# Fitting a nanobody to a Streptomyces peptidoglycan binding-like protein

A tryptophan on a helix near the C-terminus is the landmark of this site. It belongs to a peptidoglycan binding-like domain-containing protein from Streptomyces, and the binder facing it is a nanobody, a single antibody domain whose variable loops are called CDR1, CDR2 and CDR3.

Target sequence: MTYRSHLAAVLTTVALVGGTLATAGPAQAAPNVPNISKGSGNRAGVLCVQRGVNNWAQRTGQGRPLVEDKLFGSKTEAWVKKFQRASRLSVDGIVGKNTGNSILDNLTNDGTWRSACYGYIPSTRR

Starting nanobody: EVQLVESGGGLVQAGGSLRLSCVASGITISSDSMAWYRQPPGNERDWVATIYDDFTFYADSVKGRFTVSRDNAKNTLYLQMNSLEPEDTATYYCWDDDNKIWGQGTLVTVSS

Co-folded model of the target and the binder:
Amino acid sequence: MTYRSHLAAVLTTVALVGGTLATAGPAQAAPNVPNISKGSGNRAGVLCVQRGVNNWAQRTGQGRPLVEDKLFGSKTEAWVKKFQRASRLSVDGIVGKNTGNSILDNLTNDGTWRSACYGYIPSTRR
Amino acid sequence: EVQLVESGGGLVQAGGSLRLSCVASGITISSDSMAWYRQPPGNERDWVATIYDDFTFYADSVKGRFTVSRDNAKNTLYLQMNSLEPEDTATYYCWDDDNKIWGQGTLVTVSS
């Protein structure tokens, strides 16, 4: 799937915002992963979401409520919303970059899993 | 005794291929999260690939070139490495994430 685009947005921002200069550094792009939500076909990403939510739930005394079955159904959606509320995120049941950041944070002490999940969920992490 | 023993390393020209094996003994790896790591000369150990259940995960630098797999009947983890580059030169280690066990490593040298 090739998308020909010569409109590389090397963002040159001419905004006077507190004297901040526009960055011209190379793009250290986070993974380009679409949002993950109910019915997602990204089974590896869904597994990562479920494991991250379970790790958070366990650490906060709620056990591991999700079966890590790689299927983003209603129970996964409900627990993502609980996770988002606790993490002070938008409570929409959709794993975008901000929720993905928090998921990765909950995989940091889980062996290989932060590394494995990094490229399979949306985030701004490196 | 529980062991992971890697083999299949060696000297290969750039563009070539190698298949690494990691044979487990004393444990069954079929349900474990298993991974490959590599340590380039003089550097830290870097994550390469993970397999759990039927899912595989890859570092960006190896996606499309490397394939992790396992044969449960042989209790063996594999890493197929294609289109090798000099930057892939490293000692490759097998890791059982569930049991927290490293293998001894197998050296891969990619010459230009």
């Amino acid at each position: 799937m090739t998308y020909r685009s010569h409109l590389a947005a090397v963002l040159t921002t001419v905004a006077l915002v507190g004297g901040t200069l526009a960055t011209a550094g190379p793009a250290q792009a986070a993974p380009n992963v679409p949002n993950i939500s109910k019915g997602s076909g990204n089974r590896a990403g869904v597994l990562c979401v479920q494991r991250g939510v379970n790790n958070w739930a366990q650490r906060t005394g709620q056990g591991r409520p999700l079966v890590e079955d790689k299927l983003f159904g209603s129970k996964t959606e409900a627990w993502v919303k609980k996770f988002q509320r606790a993490s002070r995120l938008s409570v929409d049941g959709i794993v975008g970059k901000n929720t993905g950041n928090s998921i990765l944070d909950n995989l940091t002490n889980d062996g290989t899993w932060r590394s494995a999940c990094y490229g399979y969920i949306p985030s701004t992490r490196r | 005794e529980v062991q992971l023993v890697e083999s299949g390393g060696g000297l290969v020209q750039a563009g070539g291929s190698l298949r690494l094996s990691c044979v487990a003994s004393g444990i069954t790896i079929s349900s474990d999260s298993m991974a490959w790591y590599r340590q380039p000369p003089g550097n830290e150990r870097d994550w390469v690939a993970t397999i759990y259940d039927d899912f595989t995960f890859y570092a960006d630098s190896v996606k499309g070139r490397f394939t992790v797999s396992r044969d449960n009947a042989k209790n063996t983890l594999y890493l197929q490495m294609n289109s090798l580059e000099p930057e892939d030169t490293a000692t490759y280690y097998c890791w059982d994430d569930d049991n927290k066990i490293w293998g001894q490593g197998t050296l891969v040298t990619v010459s230009s």

Residues are numbered sequentially along each chain, not by an antibody scheme. Nothing here is measured: the structures are predictions, and each outcome reflects how a model rates the variant's interface.

The tryptophan is the target's Trp113, which shares a helix with Thr112, Ser115 and Ala116. Another target helix supplies Arg43, Ala44, Leu47 and Cys48, while loops add Lys70, Asp110, Gly111 and Tyr120. Each mutant is made from the baseline, the best design so far, and compared with it.

## The binder's CDR2 loop

D53N removes the charge from the binder's Asp53, which forms a salt bridge with the target's Lys70. The mutant scores about level with the baseline and is not kept. Asn53 finds no lasting partner, and the binder's Ser33 loses contact with the target's Trp113. The salt bridge seems to add little, as is common when water competes for both charges.

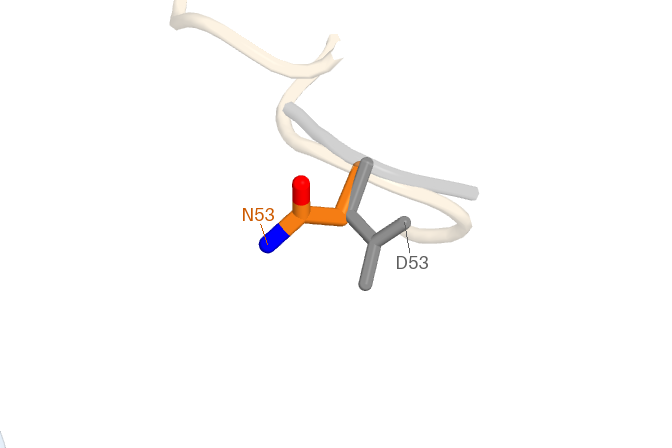
D53N, with the old binder overlaid on the new pose and no target residue near enough to draw; close-ups show old side chains in gray, new ones in orange and target residues in blue. Throughout, dashed lines are the polar contacts of just the one model drawn; a bond that most other predictions lack is treated as absent in the text.

F55G strips the side chain from the binder's Phe55, which lies against the target's Arg43, Ala44 and Lys70. This scores far below the baseline, and the model can no longer place the binder with confidence. Arginine and lysine have long hydrocarbon stems beneath their charged tips, and glycine presumably leaves these uncovered. It may also loosen the loop.

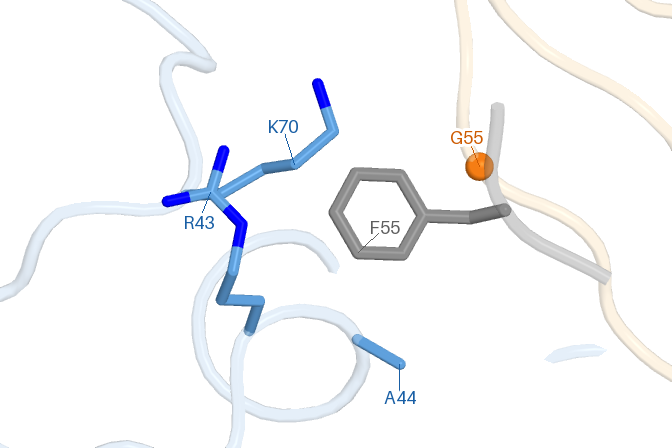
F55G beside the target's Arg43, Ala44 and Lys70.

In Y58I, isoleucine replaces a binder tyrosine that only grazes the target's Tyr120. The mutant scores above the baseline and takes its place. Ile58 makes a backbone hydrogen bond to Tyr120. Its branched side chain may help indirectly, by favoring an extended backbone suited to that bond.

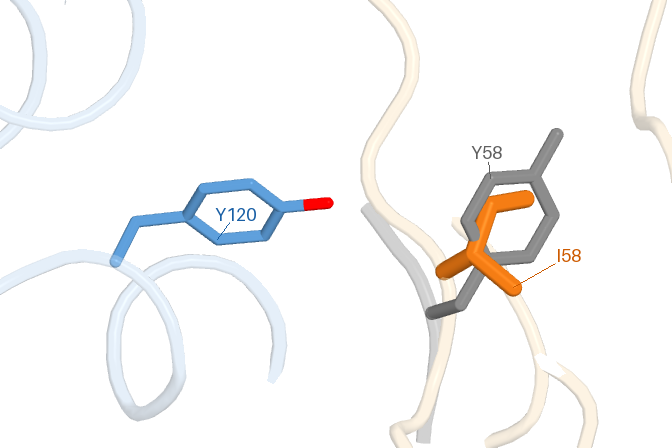
Y58I with the target's Tyr120.

T56N changes the binder's Thr56, which in this baseline just brushes the target's Tyr120. The score is essentially unchanged, so threonine stays. Asn56 makes the same faint contact, suggesting that neither small polar side chain contributes much.

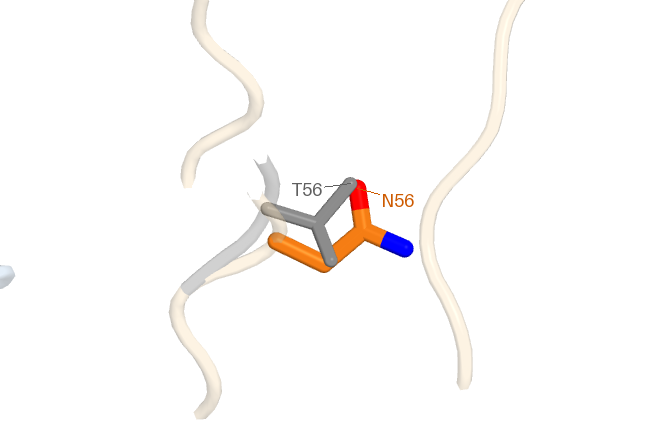
T56N, with no target residue close enough to be drawn.

F57Q puts glutamine in place of the binder's Phe57, whose ring sits among the target's Ala44, Trp113, Ala116 and Tyr120. The result falls far below the baseline. No reliable pose emerges, probably because a flexible, polar side chain is a poor substitute for a ring in this nonpolar hollow between the helices.

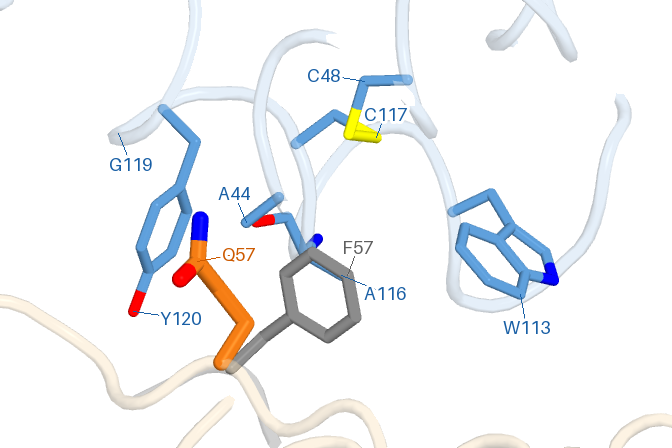
F57Q overlaid on the earlier design's pose, among target residues including Ala44, Trp113, Ala116 and Tyr120.

F57T swaps the same ring, with the same neighbors, for a short, branched side chain. It too scores far below the baseline and leaves the placement uncertain. Threonine is likely too small to span the hollow, and like glutamine it brings a polar group into it.

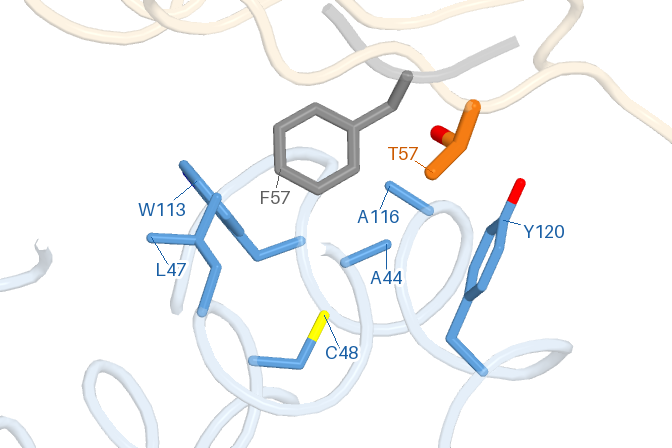
F57T with the target's Ala44, Leu47, Cys48, Trp113, Ala116 and Tyr120.

## The surface around the target's Thr112 and Trp113

T50Q and D97P arrive together. The binder's Thr50 hydrogen-bonds to the target's Thr112 and rests against it and Ala116. Asp97, in CDR3, touches the target's Gly111 and Thr112 and hydrogen-bonds to the Thr112 backbone, while lying near the like-charged Asp110. The pair scores far below the baseline.

Gln50 keeps a hydrogen bond to Thr112 and the Ala116 contact, but Pro97 has no consistent partner, and the binder's framework Trp47 loses its own bond to Thr112. The binder's Tyr37 now meets Thr112 and its Phe57 reaches Cys48, evidently without compensating. Weaker anchoring of Thr112 is a plausible cause, though neither mutation can be singled out.

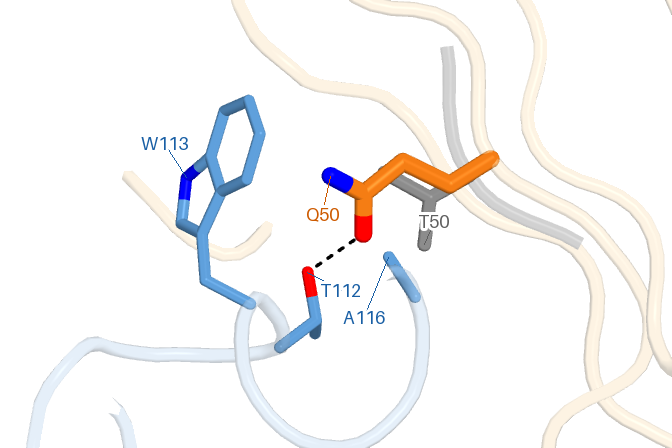
T50Q with the target's Thr112, Trp113 and Ala116.

The next mutant combines S33G and D97H. The binder's Ser33, in CDR1, skims the target's Trp113, and Asp97 holds the Gly111 and Thr112 contacts just described. Again the score lands far below the baseline, this time without a trustworthy pose. Glycine may loosen CDR1, or histidine may fit poorly against the target's backbone, and the pair cannot tell us which.

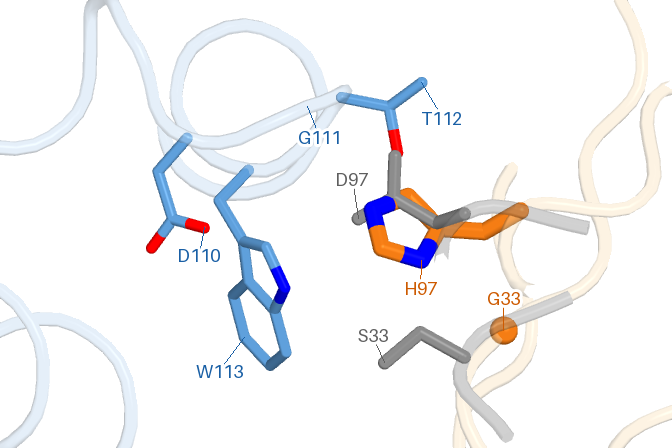
S33G and D97H with the target's Asp110, Gly111, Thr112 and Trp113.

S33N alone enlarges the binder serine that skims the target's Trp113. This mutant scores far below the baseline. Asn33 makes only glancing contact with Thr112 and Trp113, and the binder's Phe57 gains contact with the target's Cys48. These small changes do not explain so large a drop, although an amide may be awkward to fit beside the tryptophan.

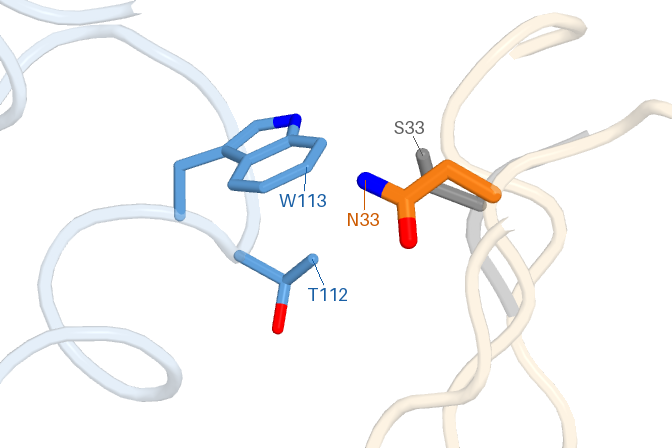
S33N beside the target's Thr112 and Trp113.

D97L makes position 97 nonpolar, replacing the binder aspartate that sits near the target's Asp110 and bonds to the Thr112 backbone. On its own, it scores far below the baseline, and the model settles on no dependable arrangement. Leucine removes any charge repulsion but cannot accept a hydrogen bond. The aspartate's polar fit appears to outweigh the repulsion, which is also consistent with the proline and histidine mutants.

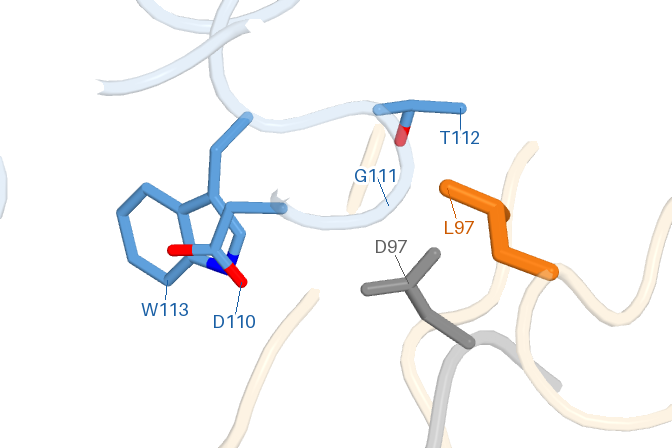
D97L with the target's Asp110, Gly111, Thr112 and Trp113.

With S33L, the binder serine at the edge of the target's Trp113 becomes a larger, hydrophobic residue. The score drops far below the baseline, and the pose is unresolved. Leucine and asparagine differ in polarity but are similar in size, so crowding is a reasonable explanation for both.

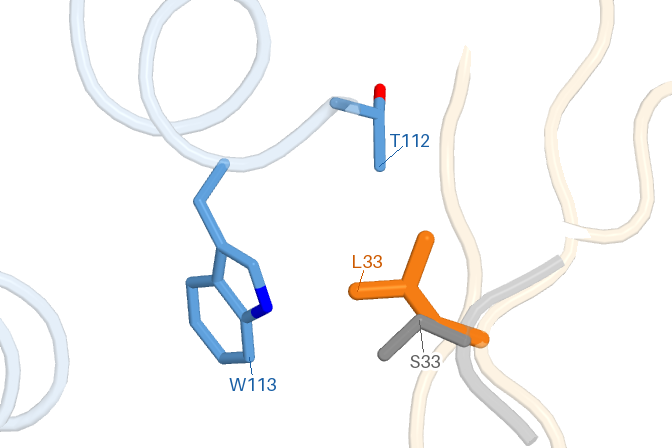
S33L beside the target's Thr112 and Trp113.

T50V keeps the shape of the binder's Thr50, which touches the target's Thr112 and Ala116, but trades the hydroxyl bonded to Thr112 for a methyl. The mutant scores below the baseline. Val50 still touches Thr112, without the bond, and the pose shifts.

On the binder, Trp47 exchanges its hydrogen bond to Thr112 for simple contact, Asp97 no longer nestles against Thr112, and Ile58 loses its bond to Tyr120. Tyr37 gains contact with Thr112, and Tyr52 bonds to the target's Glu68. The hydroxyl probably helps set the position of the whole nanobody.

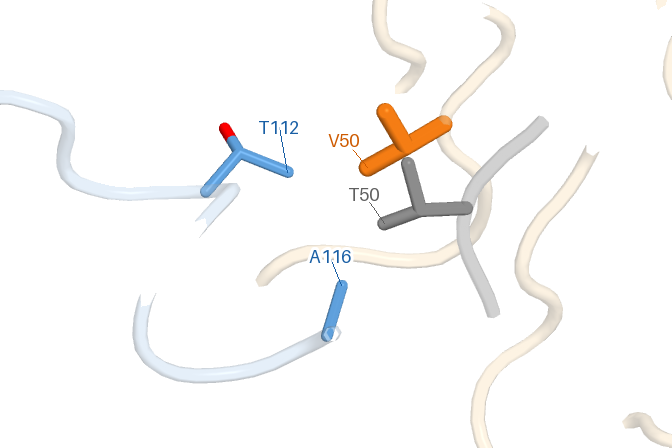
T50V with the target's Thr112 and Ala116.

S33A removes the hydroxyl from the binder's Ser33, still in light contact with the target's Trp113. It scores above the baseline and is carried forward with Y58I. Ala33 sits snugly against Trp113, and the binder's Asp53 leans on Lys70, although Phe55 loses Ala44 and Ile58 loses its bond to Tyr120. A methyl group seems to offer the tryptophan a nonpolar surface without the bulk of leucine or asparagine.

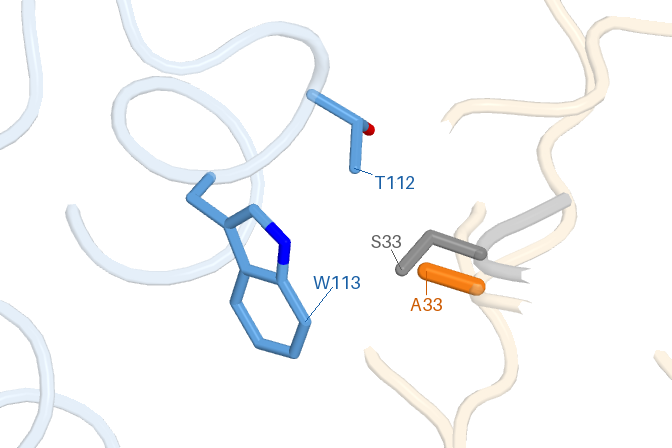
S33A beside the target's Thr112 and Trp113.

T50N and T56M alter two binder threonines: Thr50, bonded to the target's Thr112 and touching Ala116, and Thr56, at the fringe of Tyr120. Together they score far below the baseline. Yet Asn50 preserves threonine's contacts, Met56 remains marginal, and the binder's Ala35 gains contact with Thr112. The contacts do not account for the loss, and either mutation could be responsible.

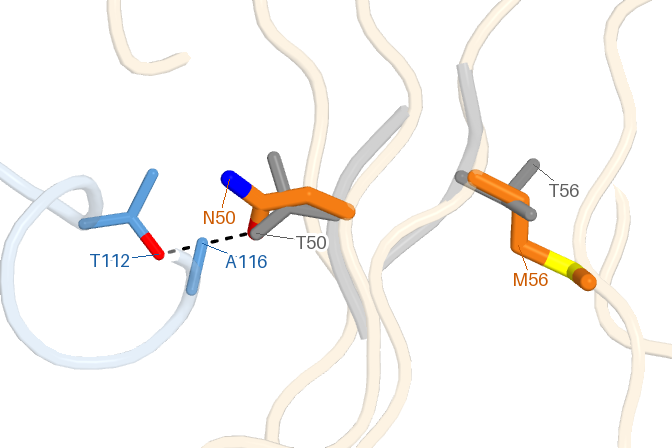
T50N and T56M, with the target's Thr112 and Ala116.

## The two target helices and their flanking loops

F55M exchanges the binder's Phe55, now lying against the target's Arg43 and Lys70, for methionine. Scoring above the baseline, this mutant becomes the new one. Met55 touches both residues and recovers Ala44, while the binder's Asp54 forms a salt bridge with Arg43. A flexible nonpolar chain may follow this surface better than a rigid ring, while supplying the cover that glycine lacks.

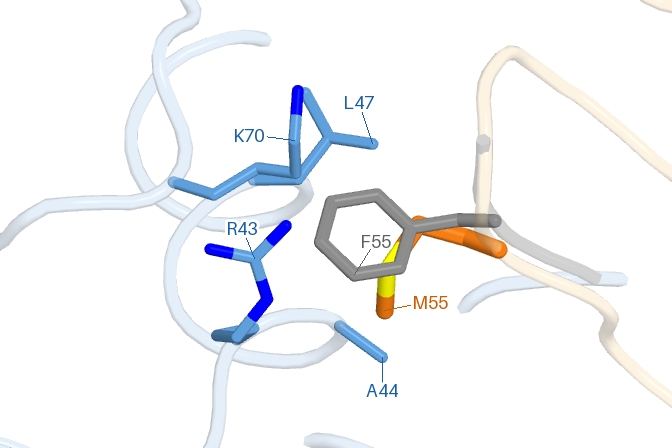
F55M with the target's Arg43, Ala44, Leu47 and Lys70.

A35Y is paired with I58E. The binder's Ala35 makes slight contact with the target's Thr112, and Ile58 once more has its backbone bond to Tyr120 in this baseline. The combination scores far below the baseline.

Tyr35 hydrogen-bonds to the target's Trp113, but Glu58 makes no persistent contact. The binder's Ala33 comes away from Trp113, and both Trp47 and Thr50 lose their bonds to Thr112. The binder's Tyr37 and Trp47 rest against Thr112 instead, and Phe57 reaches the target's Leu47. The bulky tyrosine may disturb this close-fitting region, but its effect cannot be separated from the glutamate's.

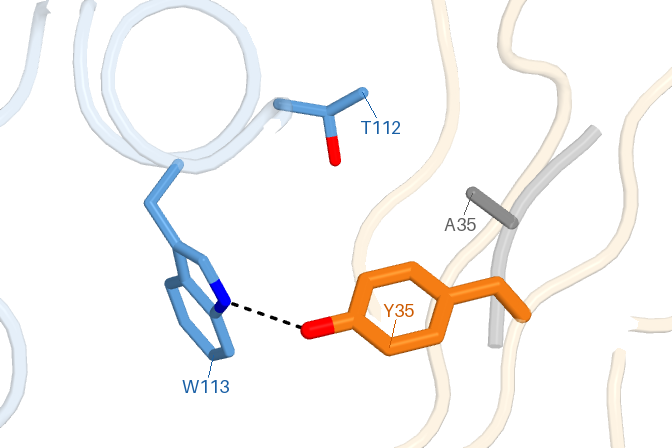
A35Y with the target's Thr112 and Trp113.

M55L and F57W change the binder's Met55, which covers the target's Arg43, Ala44 and Lys70, and Phe57, which sits among Ala44, Trp113, Ala116 and Tyr120. The mutant scores above the baseline, and both mutations are kept.

Leu55 retains methionine's contacts. Trp57 retains phenylalanine's, extends to the target's Leu47 and Cys48, and hydrogen-bonds to the Ala44 backbone, while the binder's Thr50 loses touch with Ala116. The larger ring plausibly fills the hollow more completely, with its NH finding a partner, but neither mutation is tested alone.

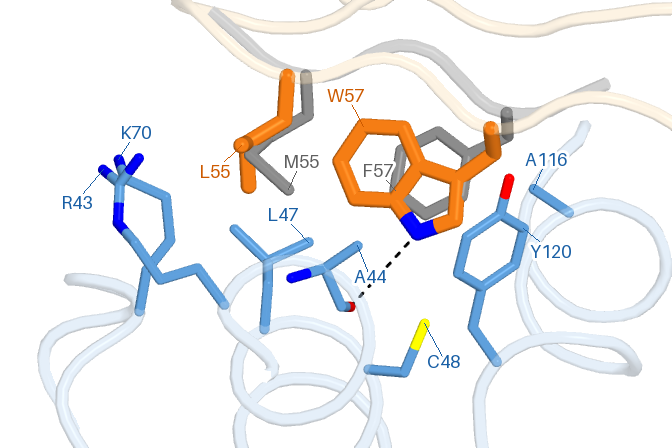
M55L and F57W among target residues including Arg43, Ala44, Leu47, Cys48, Lys70 and Tyr120.

## The whole interface

This last mutant is the best design overall. It carries S33A, F55L, F57W and Y58I, scores far above the starting nanobody, and has a confidently predicted interface.

Final nanobody: EVQLVESGGGLVQAGGSLRLSCVASGITISSDAMAWYRQPPGNERDWVATIYDDLTWIADSVKGRFTVSRDNAKNTLYLQMNSLEPEDTATYYCWDDDNKIWGQGTLVTVSS

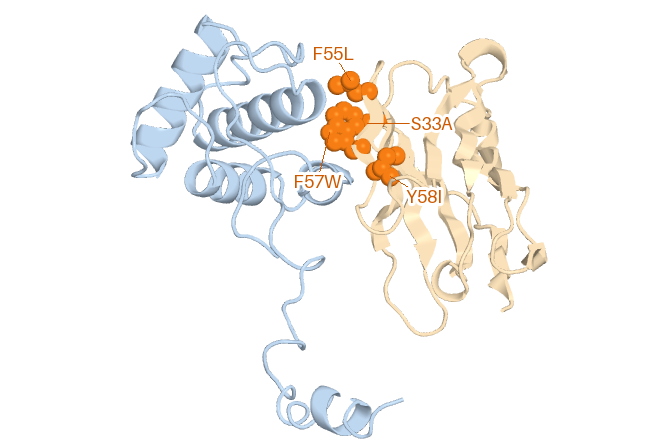
The final complex, with the target in pale blue, the binder in pale orange and the side chains that differ from the start as orange spheres.

The predictions favor a large aromatic residue at binder position 57, between the target's helices, and a sizeable nonpolar one at 55, over the target's Arg43, Ala44 and Lys70. They disfavor glutamine or threonine at 57 and glycine at 55. Against the target's Trp113, supported by the binder's Tyr52, position 33 does best with alanine and poorly with the larger asparagine or leucine.

Around the target's Thr112, the models favor hydrogen bonds from the binder's Tyr37, Trp47, Thr50 and Asp97, with Asp97 also bonding to Trp113 in the final design. Valine at 50 and leucine at 97 are disfavored, and the like charge on the target's Asp110 is not reason enough to remove the aspartate. At the edges, isoleucine is preferred to tyrosine at binder position 58, while 53 and 56 tolerate asparagine. Overall, the predictions favor filling the nonpolar hollow, staying small beside Trp113 and preserving the hydrogen bonds around Thr112.